A tryptophan stands out from a helix of ribonuclease P protein subunit p14, with aliphatic and small polar side chains around it and a more polar set of strands alongside. This review follows a nanobody designed against that surface. All structures and outcomes described here were computed, and none was checked by experiment.

Target sequence: MPAPATSYERIVYKNPSEYHYMKVHLEFQDGGVGLTAAQFKQLLISALKDLFGEVDAALPLDVLTYEEKTLSAILRICSSGLVKLWSSLTLLGSYKGKNCAFRVIQVSPFLLALSGNSRELVLN

Starting nanobody: DVQLVESGGGLVQAGGSLRLSCAASGFTFSKALLYWGRQAPGKGREWVSGILIEYGSTAYASSVKGRFTISRDNAKNTLYLQMNNLKPEDTALYYCVKFILNGEPTFGSRDRRVYWGQGTQVTVSS

Here is the predicted structure of the unmutated complex.
């Protein structure tokens, strides 16, 4: 059976528990690097491709918010892609020859949990 | 200290099966992001399969999907890789990896972002 109304069926019938939201911050060791929203998303896509290759990196990934001054974002990923995205963010080490790293601040199946006043996220 | 000790490798005929184990210690296993990687001689390291232990969320490289299954036993702090329908191209050193998920970013190469096991050799004869 084809999806109703073109291929947007997955969008219309989404369940919030089928997504995870990640609050992330990109840090450069030496500072002074800016990225537009488009460059930031391309960096995420490139990180996935570097680790998994073109075919395996094809995951639905949305940058819901992005603050250019702080290099901070809220990402949405299907829950089946969470392992791949988190792995790629952790292993990313450079952008245009500059040393960098992501800090994953918070992960939740609920977007509102990330918008709350969360002071710290401790990961082991 | 973080320790990851792999076992279960060996020589197997094409079409056969092996089960790898990774005994883990020195960290909170139930909260970890772990994966199996492999490296064939003269080739780069390849990500094979990963698991976020807390949620049981798994992912696989397309080259192994449907043939390999990642799993764990939280009581034994042990990660597993069940490898079925093995092919000669699966020949590699297989190692388990733990991501360093501290709150502070770790700059530098990938080796500064992970802990590695020493690996267990899998050889698939044609």
């Amino acid at each position: 059976m084809p999806a109703p109304a073109t291929s947007y069926e997955r969008i219309v019938y989404k369940n919030p528990s089928e997504y995870h939201y990640m609050k992330v911050h990109l840090e450069f060791q030496d500072g002074g690097v800016g990225l537009t929203a488009a460059q930031f998303k391309q960096l995420l896509i490139s990180a996935l491709k570097d680790l998994f290759g073109e075919v395996d990196a094809a995951l639905p990934l949305d940058v819901l918010t992005y603050e250019e001054k702080t290099l901070s974002a809220i990402l949405r990923i299907c829950s089946s892609g969470l392992v791949k995205l988190w792995s790629s963010l952790t292993l990313l080490g450079s952008y245009k020859g500059k040393n960098c790293a992501f800090r994953v601040i918070q992960v939740s199946p609920f977007l509102l949990a990330l918008s709350g006043n969360s002071r710290e996220l401790v990961l082991n | 200290d973080v320790q990851l000790v792999e076992s279960g490798g060996g020589l197997v005929q094409a079409g056969g099966s092996l089960r790898l184990s990774c005994a883990a210690s020195g960290f909170t296993f139930s909260k970890a992001l772990l994966y199996w990687g492999r490296q064939a001689p003269g080739k780069g390291r390849e990500w094979v399969s990963g698991i976020l232990i807390e949620y049981g969320s798994t992912a696989y490289a397309s080259s192994v999907k449907g043939r390999f299954t990642i799993s764990r036993d939280n009581a034994k702090n042990t990660l597993y890789l069940q490898m079925n329908n093995l092919k000669p191209e699966d020949t590699a050193l297989y190692y388990c990896v733990k991501f360093i998920l501290n709150g502070e970013p770790t700059f530098g190469s990938r080796d500064r972002r992970v802990y590695w096991g020493q690996g267990t050799q899998v050889t698939v004869s044609s």

Residues are numbered sequentially along each chain, without an antibody numbering scheme. Each round mutated the baseline, meaning the best design up to that point.

## Round 1: L33E and N102W

With L33E and N102W included, the binder was predicted to fall far short of the baseline. Its L33, in CDR1, had rested against target V83 and W86, while its N102, in CDR3, had no consistent partner. The variant could not be placed reliably on the target, so its contacts are unknown. Putting a carboxylate against a hydrophobic patch was plausibly costly, but the added tryptophan may also have mattered. Both mutations were dropped.

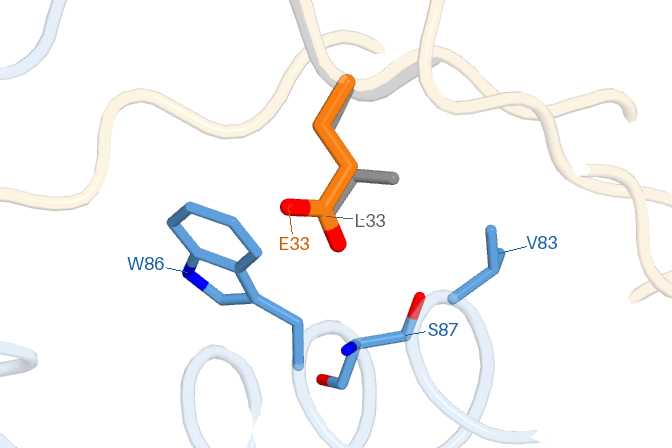
L33E, with the variant laid onto the earlier pose, showing the old side chain in gray, the new one in orange and target V83, W86 and S87 in blue. Only one of the repeated predictions is pictured each time, with dashes for its possible hydrogen bonds; a bond that most other predictions lack is treated as absent in the text.

## Round 2: F107Y

Predicted affinity with F107Y was essentially unaltered. The CDR3 phenylalanine had lain across target E27, F28, Q29, C100 and A101. Tyrosine preserved these contacts, reached target N99 and hydrogen bonded to E27, while binder R113 lost its packing against target L91. The new bond may have done little more than replace bonds to water. The baseline kept phenylalanine.

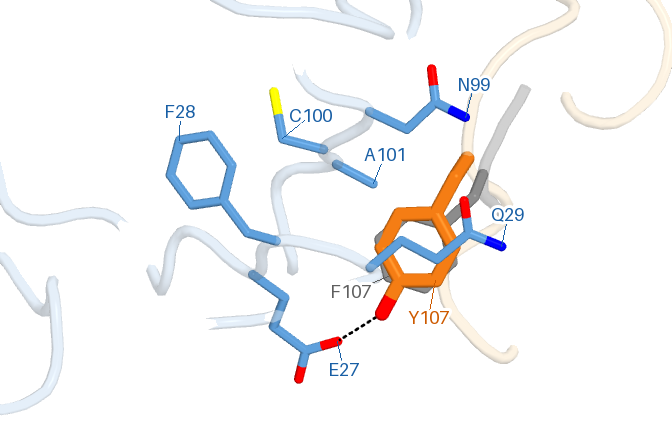
F107Y beside target E27, F28, Q29, N99, C100 and A101.

## Round 3: L101W and R113A

The complex bearing L101W and R113A, both in CDR3, was modelled as looser than the baseline complex. Tryptophan retained the leucine's contact with target W86 and extended to V104. Binder R113 had hydrogen bonded to the target backbone at T90, L92 and C100 and leaned on L91, whereas alanine only grazed T90. A guanidinium group can donate to several backbone carbonyls at once, so its removal was the likelier cause, although the mutations were not separated. Neither was kept.

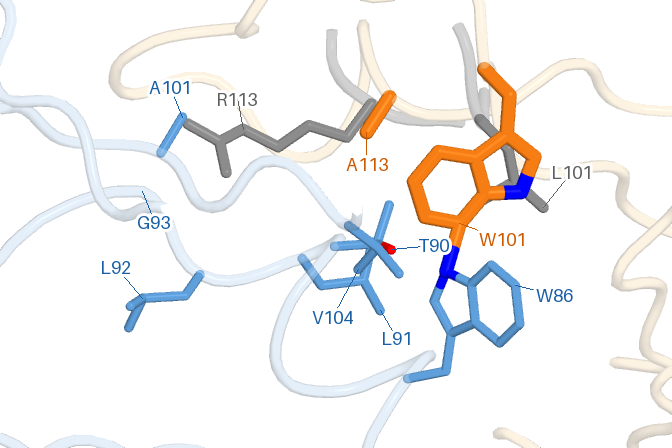
R113A and L101W near target W86, T90, L91, L92 and V104.

## Round 4: T106S and R113Y

T106S with R113Y was predicted to disfavor complex formation. At CDR3 position 106, serine brushed target A101 just as threonine had. The tyrosine settled against target T90 and A101 but made none of the arginine's backbone hydrogen bonds, which suggested that bulk was a poor substitute for those polar contacts. The baseline stood.

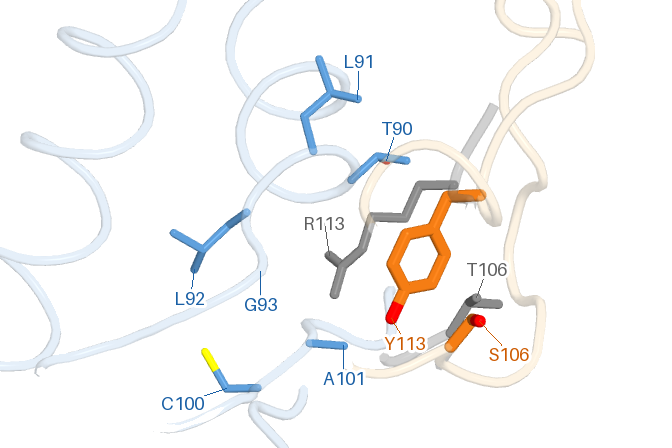
R113Y and T106S near target T90, L91, L92, C100 and A101.

## Round 5: G103K

With G103K included, the binder was expected to track the baseline closely. The CDR3 glycine had made only glancing contact with target R103, and the lysine formed a backbone hydrogen bond to it. Any benefit may have been offset by bringing a positive side chain near an arginine. The mutation was not carried forward.

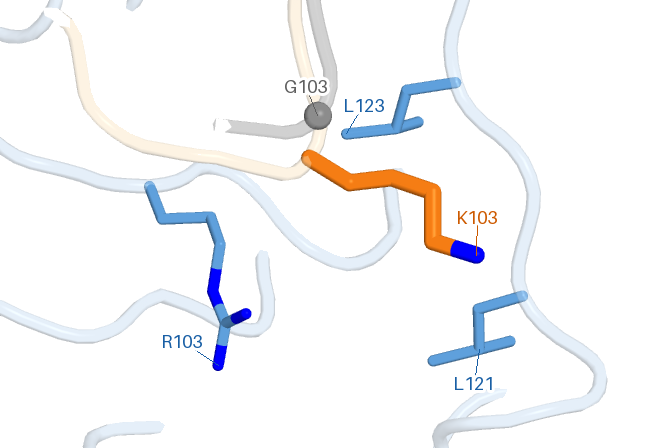
G103K with target R103, L121 and L123.

## Round 6: L101I and R113S

Computed affinity with L101I and R113S was compromised. Isoleucine still met target W86, but serine scarcely reached target T90 and could not reproduce the arginine's bonds to the backbone. Framework S62 of the binder also lost its hydrogen bonding to target D56. The missing polar contacts offered a reasonable explanation, and the pair was discarded.

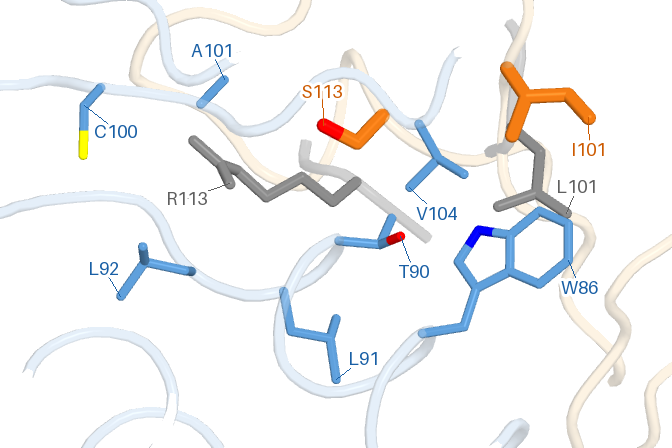
R113S and L101I near target W86, T90, L91, L92 and C100.

## Round 7: F107M

The modelled complex with F107M was likely looser than that of the baseline. Methionine found no lasting partner where the ring had covered target E27 to Q29, C100 and A101. Other parts of CDR3 slipped too: binder P105 left target E27, binder R110 left target L91, and binder R113 lost its bond to the target T90 backbone. This wider disturbance may have mattered more than the ring's own contacts. Phenylalanine stayed in the baseline.

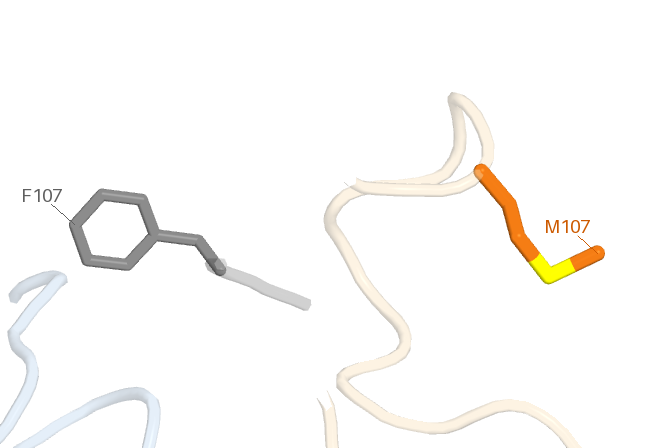
F107M, with the old binder laid onto the new pose and no target residue near enough to draw.

## Round 8: P105A and R113L

In the predictions, P105A with R113L worked against complex formation. The CDR3 proline had touched target E27 and R103, and alanine held on only to E27. Leucine at binder position 113 made no stable contact, and its side chain has no donors to offer the target backbone. Losing the proline's rigidity could have added to the cost. Neither mutation was retained.

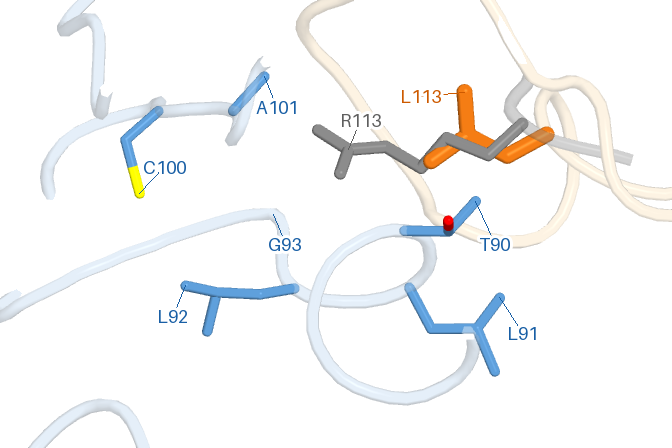
R113L near target T90, L91, L92, G93, C100 and A101.

## Round 9: I51L

Carrying I51L, the binder was predicted to underperform the baseline. This CDR2 residue only skimmed target V83 before and after the mutation, so the contacts did not explain the result. Isoleucine was kept.

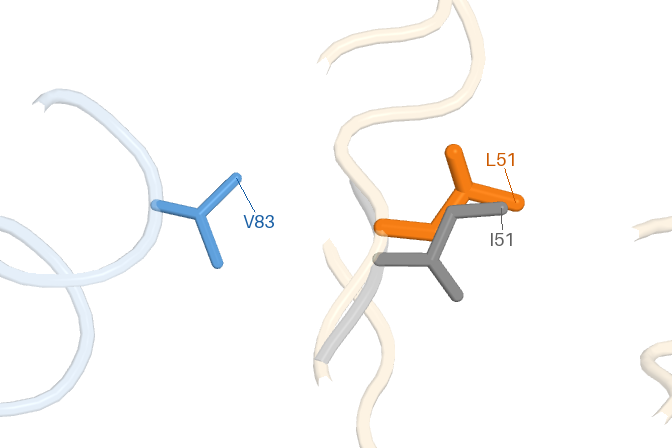
I51L beside target V83.

## Round 10: K31N and F107Y

Expected affinity with K31N and F107Y was about unchanged. Neither lysine nor asparagine at CDR1 position 31 engaged the target steadily. Tyrosine again added a hydrogen bond to target E27 and contact with N99, and binder L101 picked up target T90. As in round 2, the extra contacts brought no evident advantage, and the starting design remained the baseline.

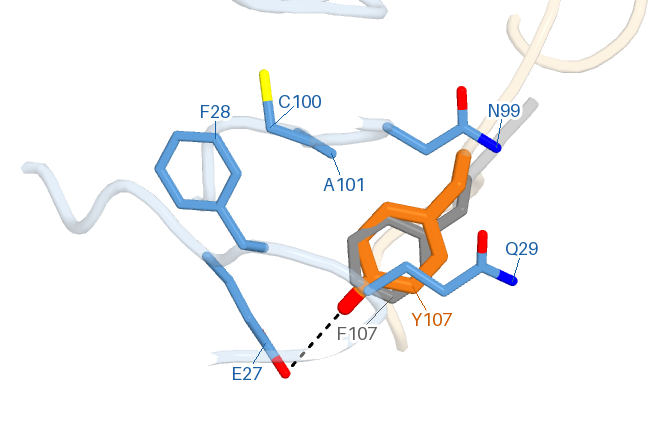
F107Y among target E27, F28, Q29, N99, C100 and A101.

## Round 11: S57L and G103P

The complex bearing S57L and G103P was predicted to be tighter than the baseline complex. In CDR2, a serine that had hardly met target V83 became a leucine seated against S79 and L82 on the target helix. In CDR3, proline turned the glycine's marginal contact with target R103 into a backbone hydrogen bond. Binder Y60 also gained a backbone hydrogen bond to target K84.

Lysine had made a similar bond to target R103 in round 5 without benefit, so that bond alone seemed an insufficient explanation. Hydrophobic burial by the leucine, stiffening of the loop by the proline, or both could have helped. Both mutations entered the baseline.

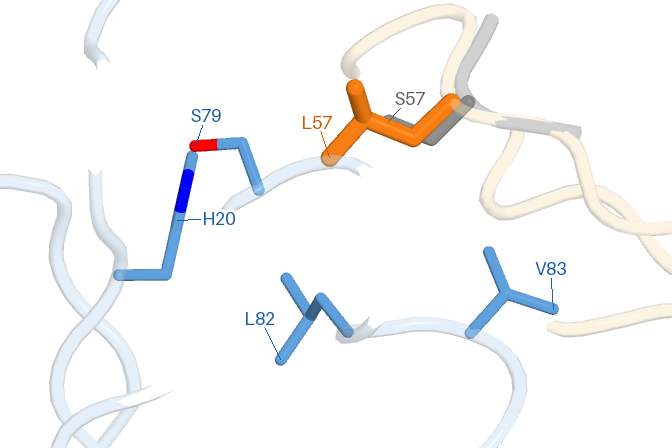
S57L with target H20, S79, L82 and V83.

## Round 12: F99L and F107L

F99L with F107L was computed to favor complex formation. At CDR3 position 99, leucine covered the same target residues as phenylalanine: S87, T90 and L91. At position 107 of the binder, leucine gave up the ring's whole patch and found no steady replacement. Elsewhere, binder W47 gained target K84, binder N102 gained target R103, and binder L57 moved from target L82 to H20.

The aromatic ring at 107 was therefore dispensable in this setting, despite the methionine result. The smaller side chains may have let the binder settle differently, but the contacts did not show which mutation was responsible. Both were carried forward.

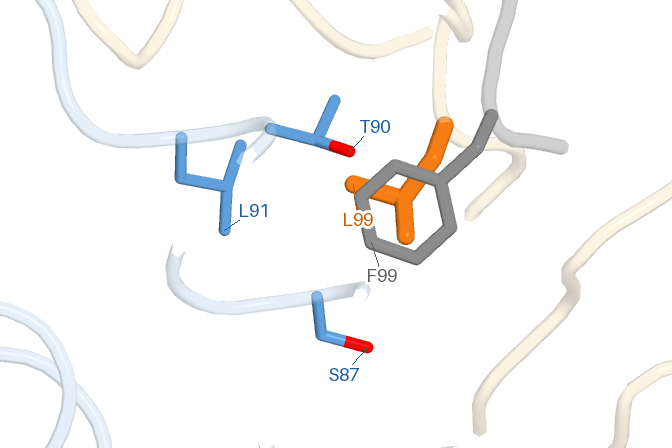
F99L against target S87, T90 and L91.

## Round 13: Y35W

With Y35W included, the binder was expected to outbind the baseline. The CDR1 tyrosine had only just reached target L91. Tryptophan packed against target L51, S87 and L91 and hydrogen bonded to S87. Its larger ring probably filled spare room between the leucines, with the indole NH well suited to the neighboring serine.

Around it, binder L33 gained target S87, binder Y55 gained target W86, and binder L57 regained target L82. Some contacts lapsed, including the bond from binder Y60 to target K84. Because Y35W was made alone, the gain could be assigned to it, and it joined the baseline.

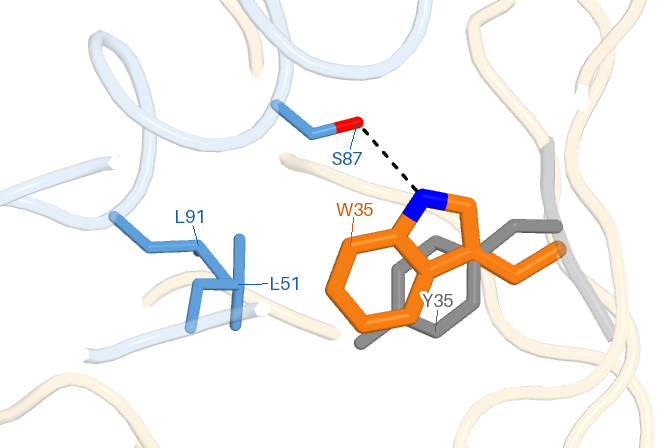
Y35W with target L51, S87 and L91.

## Round 14: L33N and R113I

Modelled affinity with L33N and R113I was reduced. Binder L33 had been lying against target W86 and S87, whereas the polar asparagine made only faint contact with W86. Isoleucine preserved the arginine's packing against target L91 but none of its hydrogen bonds, and binder L99 and R110 both lost that same leucine. New bonds from binder S109 to the target backbone at L91 and G93 apparently did not compensate. Either mutation could have contributed, and both were dropped.

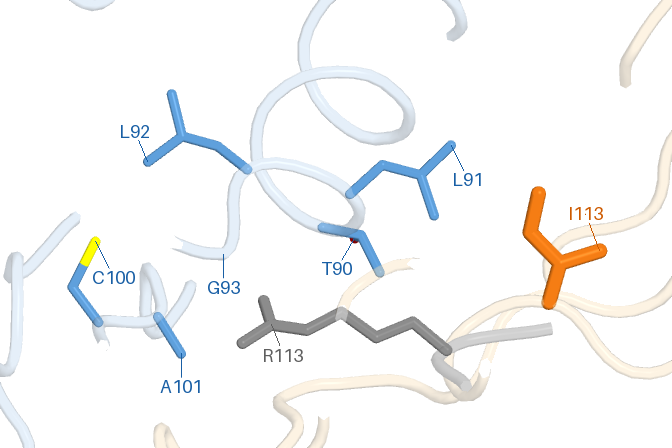
R113I near target T90, L91, L92, G93, C100 and A101.

## Round 15: G108R

The complex with G108R was predicted to be about as tight as the baseline complex. The CDR3 glycine had sat at the fringe of target G93 and N99. Arginine lay against target N99 and hydrogen bonded to it, while binder R110 gained target L51. The cost of ordering and desolvating a long, charged side chain may have cancelled these additions. The baseline kept glycine.

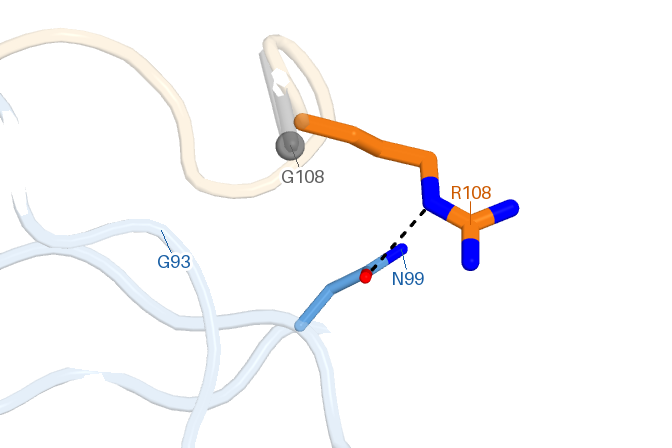
G108R beside target G93 and N99.

## Round 16: L52F and L99I

L52F with L99I was predicted to disfavor complex formation strongly. The CDR2 leucine had spanned target L82, V83 and W86, but phenylalanine held only W86. The CDR3 leucine had spanned target S87, T90 and L91, but isoleucine held only T90. A new salt bridge between binder E104 and target R103 did not rescue the design, nor did contact between binder V114 and target L91. Since both replacements were hydrophobic, the likely problem was shape, whether the flat ring, the branch near the backbone or both. Neither was kept.

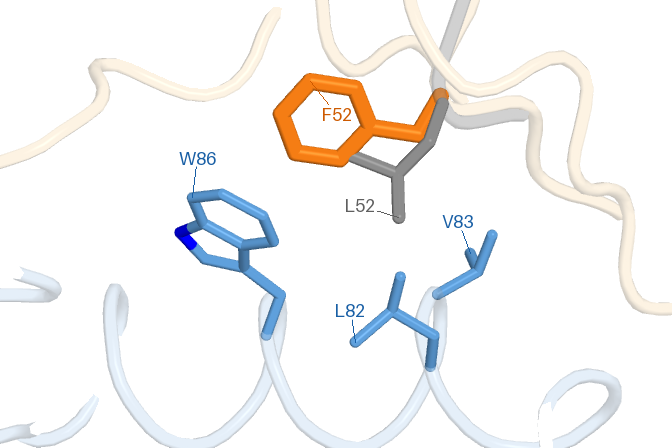
L52F against target L82, V83 and W86.

## Round 17: G50F

Bearing G50F, the binder was expected to underperform the baseline by a wide margin. The CDR2 glycine had been in slight contact with target V83, and phenylalanine reached target F52, V83 and S87. However, binder W35 lost both its packing and its hydrogen bond with target S87. The new ring probably crowded the tryptophan out of position, so glycine stayed.

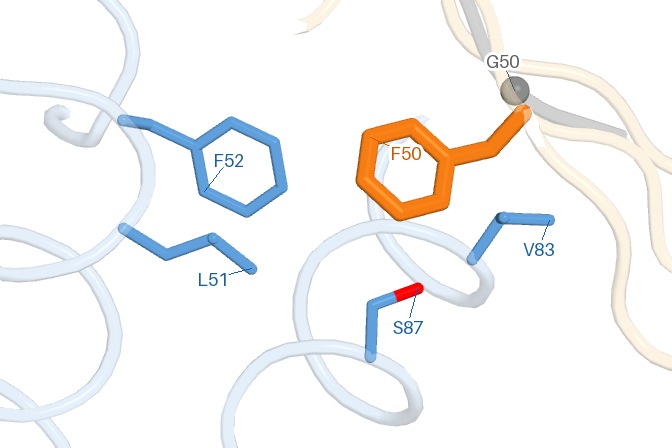
G50F among target L51, F52, V83 and S87.

## Round 18: L33W and R110H

Predicted affinity with L33W and R110H was severely compromised. Tryptophan kept the leucine's contacts with target W86 and S87, added V83 and hydrogen bonded to S87. In CDR3, histidine touched target L91 as the arginine had. Meanwhile, binder L52 lost target L82 and V83, and binder Y55 lost target V107. The bulky indole may have displaced CDR2, though an effect of removing the arginine could not be excluded. Both mutations were rejected.

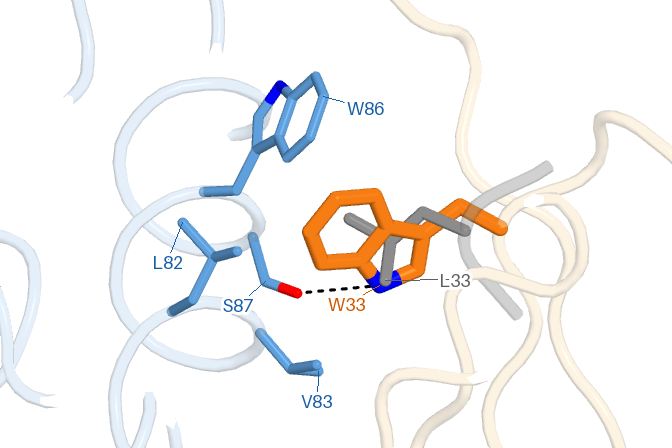
L33W with target L82, V83, W86 and S87.

## The resulting design and what the target favors

The best design was the baseline established in round 13, carrying Y35W, S57L, F99L, G103P and F107L. It was predicted to bind far better than the starting nanobody, and its interface was modelled with confidence.

Final nanobody: DVQLVESGGGLVQAGGSLRLSCAASGFTFSKALLWWGRQAPGKGREWVSGILIEYGLTAYASSVKGRFTISRDNAKNTLYLQMNNLKPEDTALYYCVKLILNPEPTLGSRDRRVYWGQGTQVTVSS

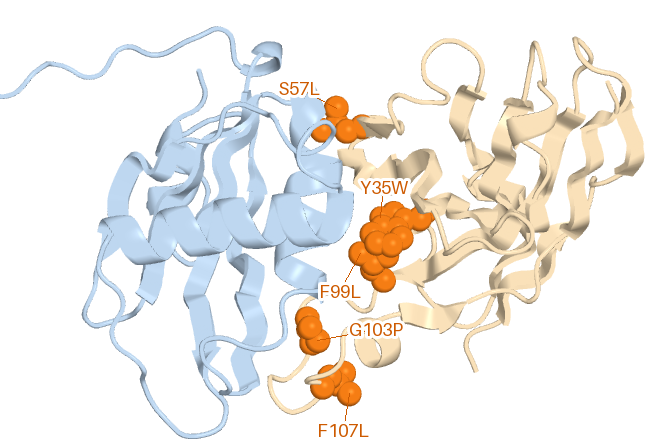
The whole final complex, with the target in pale blue, the binder in pale orange and side chains that differ from the start as orange spheres.

The predictions favored a closely fitted hydrophobic surface along the target helix from S79 to L91. Binder L33, L52, Y55 and L101 surrounded target W86, binder L57 covered target S79 and L82, and binder L99 met target S87, T90 and L91. The clearest single gain was tryptophan at binder position 35, which combined nonpolar packing with a hydrogen bond to target S87. Binder W47, A59 and S62 also contacted the target but were never varied.

The main polar preference appeared to be arginine at binder position 113, bonding to the target backbone at T90, L92 and C100. Every design that replaced it fared worse, although each carried a second mutation. The strand side was more adaptable: in the final model, binder P105 occupied the target patch around E27 and A101 that binder F107 had once covered. Extra hydrogen bonds from tyrosine at binder position 107 or arginine at 108 brought no clear gain.

For the binder, the predictions thus favored keeping W35 and R113, leucines at 33, 52, 57 and 99, and glycine at 50, along with P103 and L107, which arrived in successful pairs. They argued against F107M and I51L and, less directly, against charged, polar or bulky residues at 33 and against pairing phenylalanine at 52 with isoleucine at 99. Larger side chains were favored where they seemed to fill open space, and disfavored where they cost neighboring residues their hold on the helix.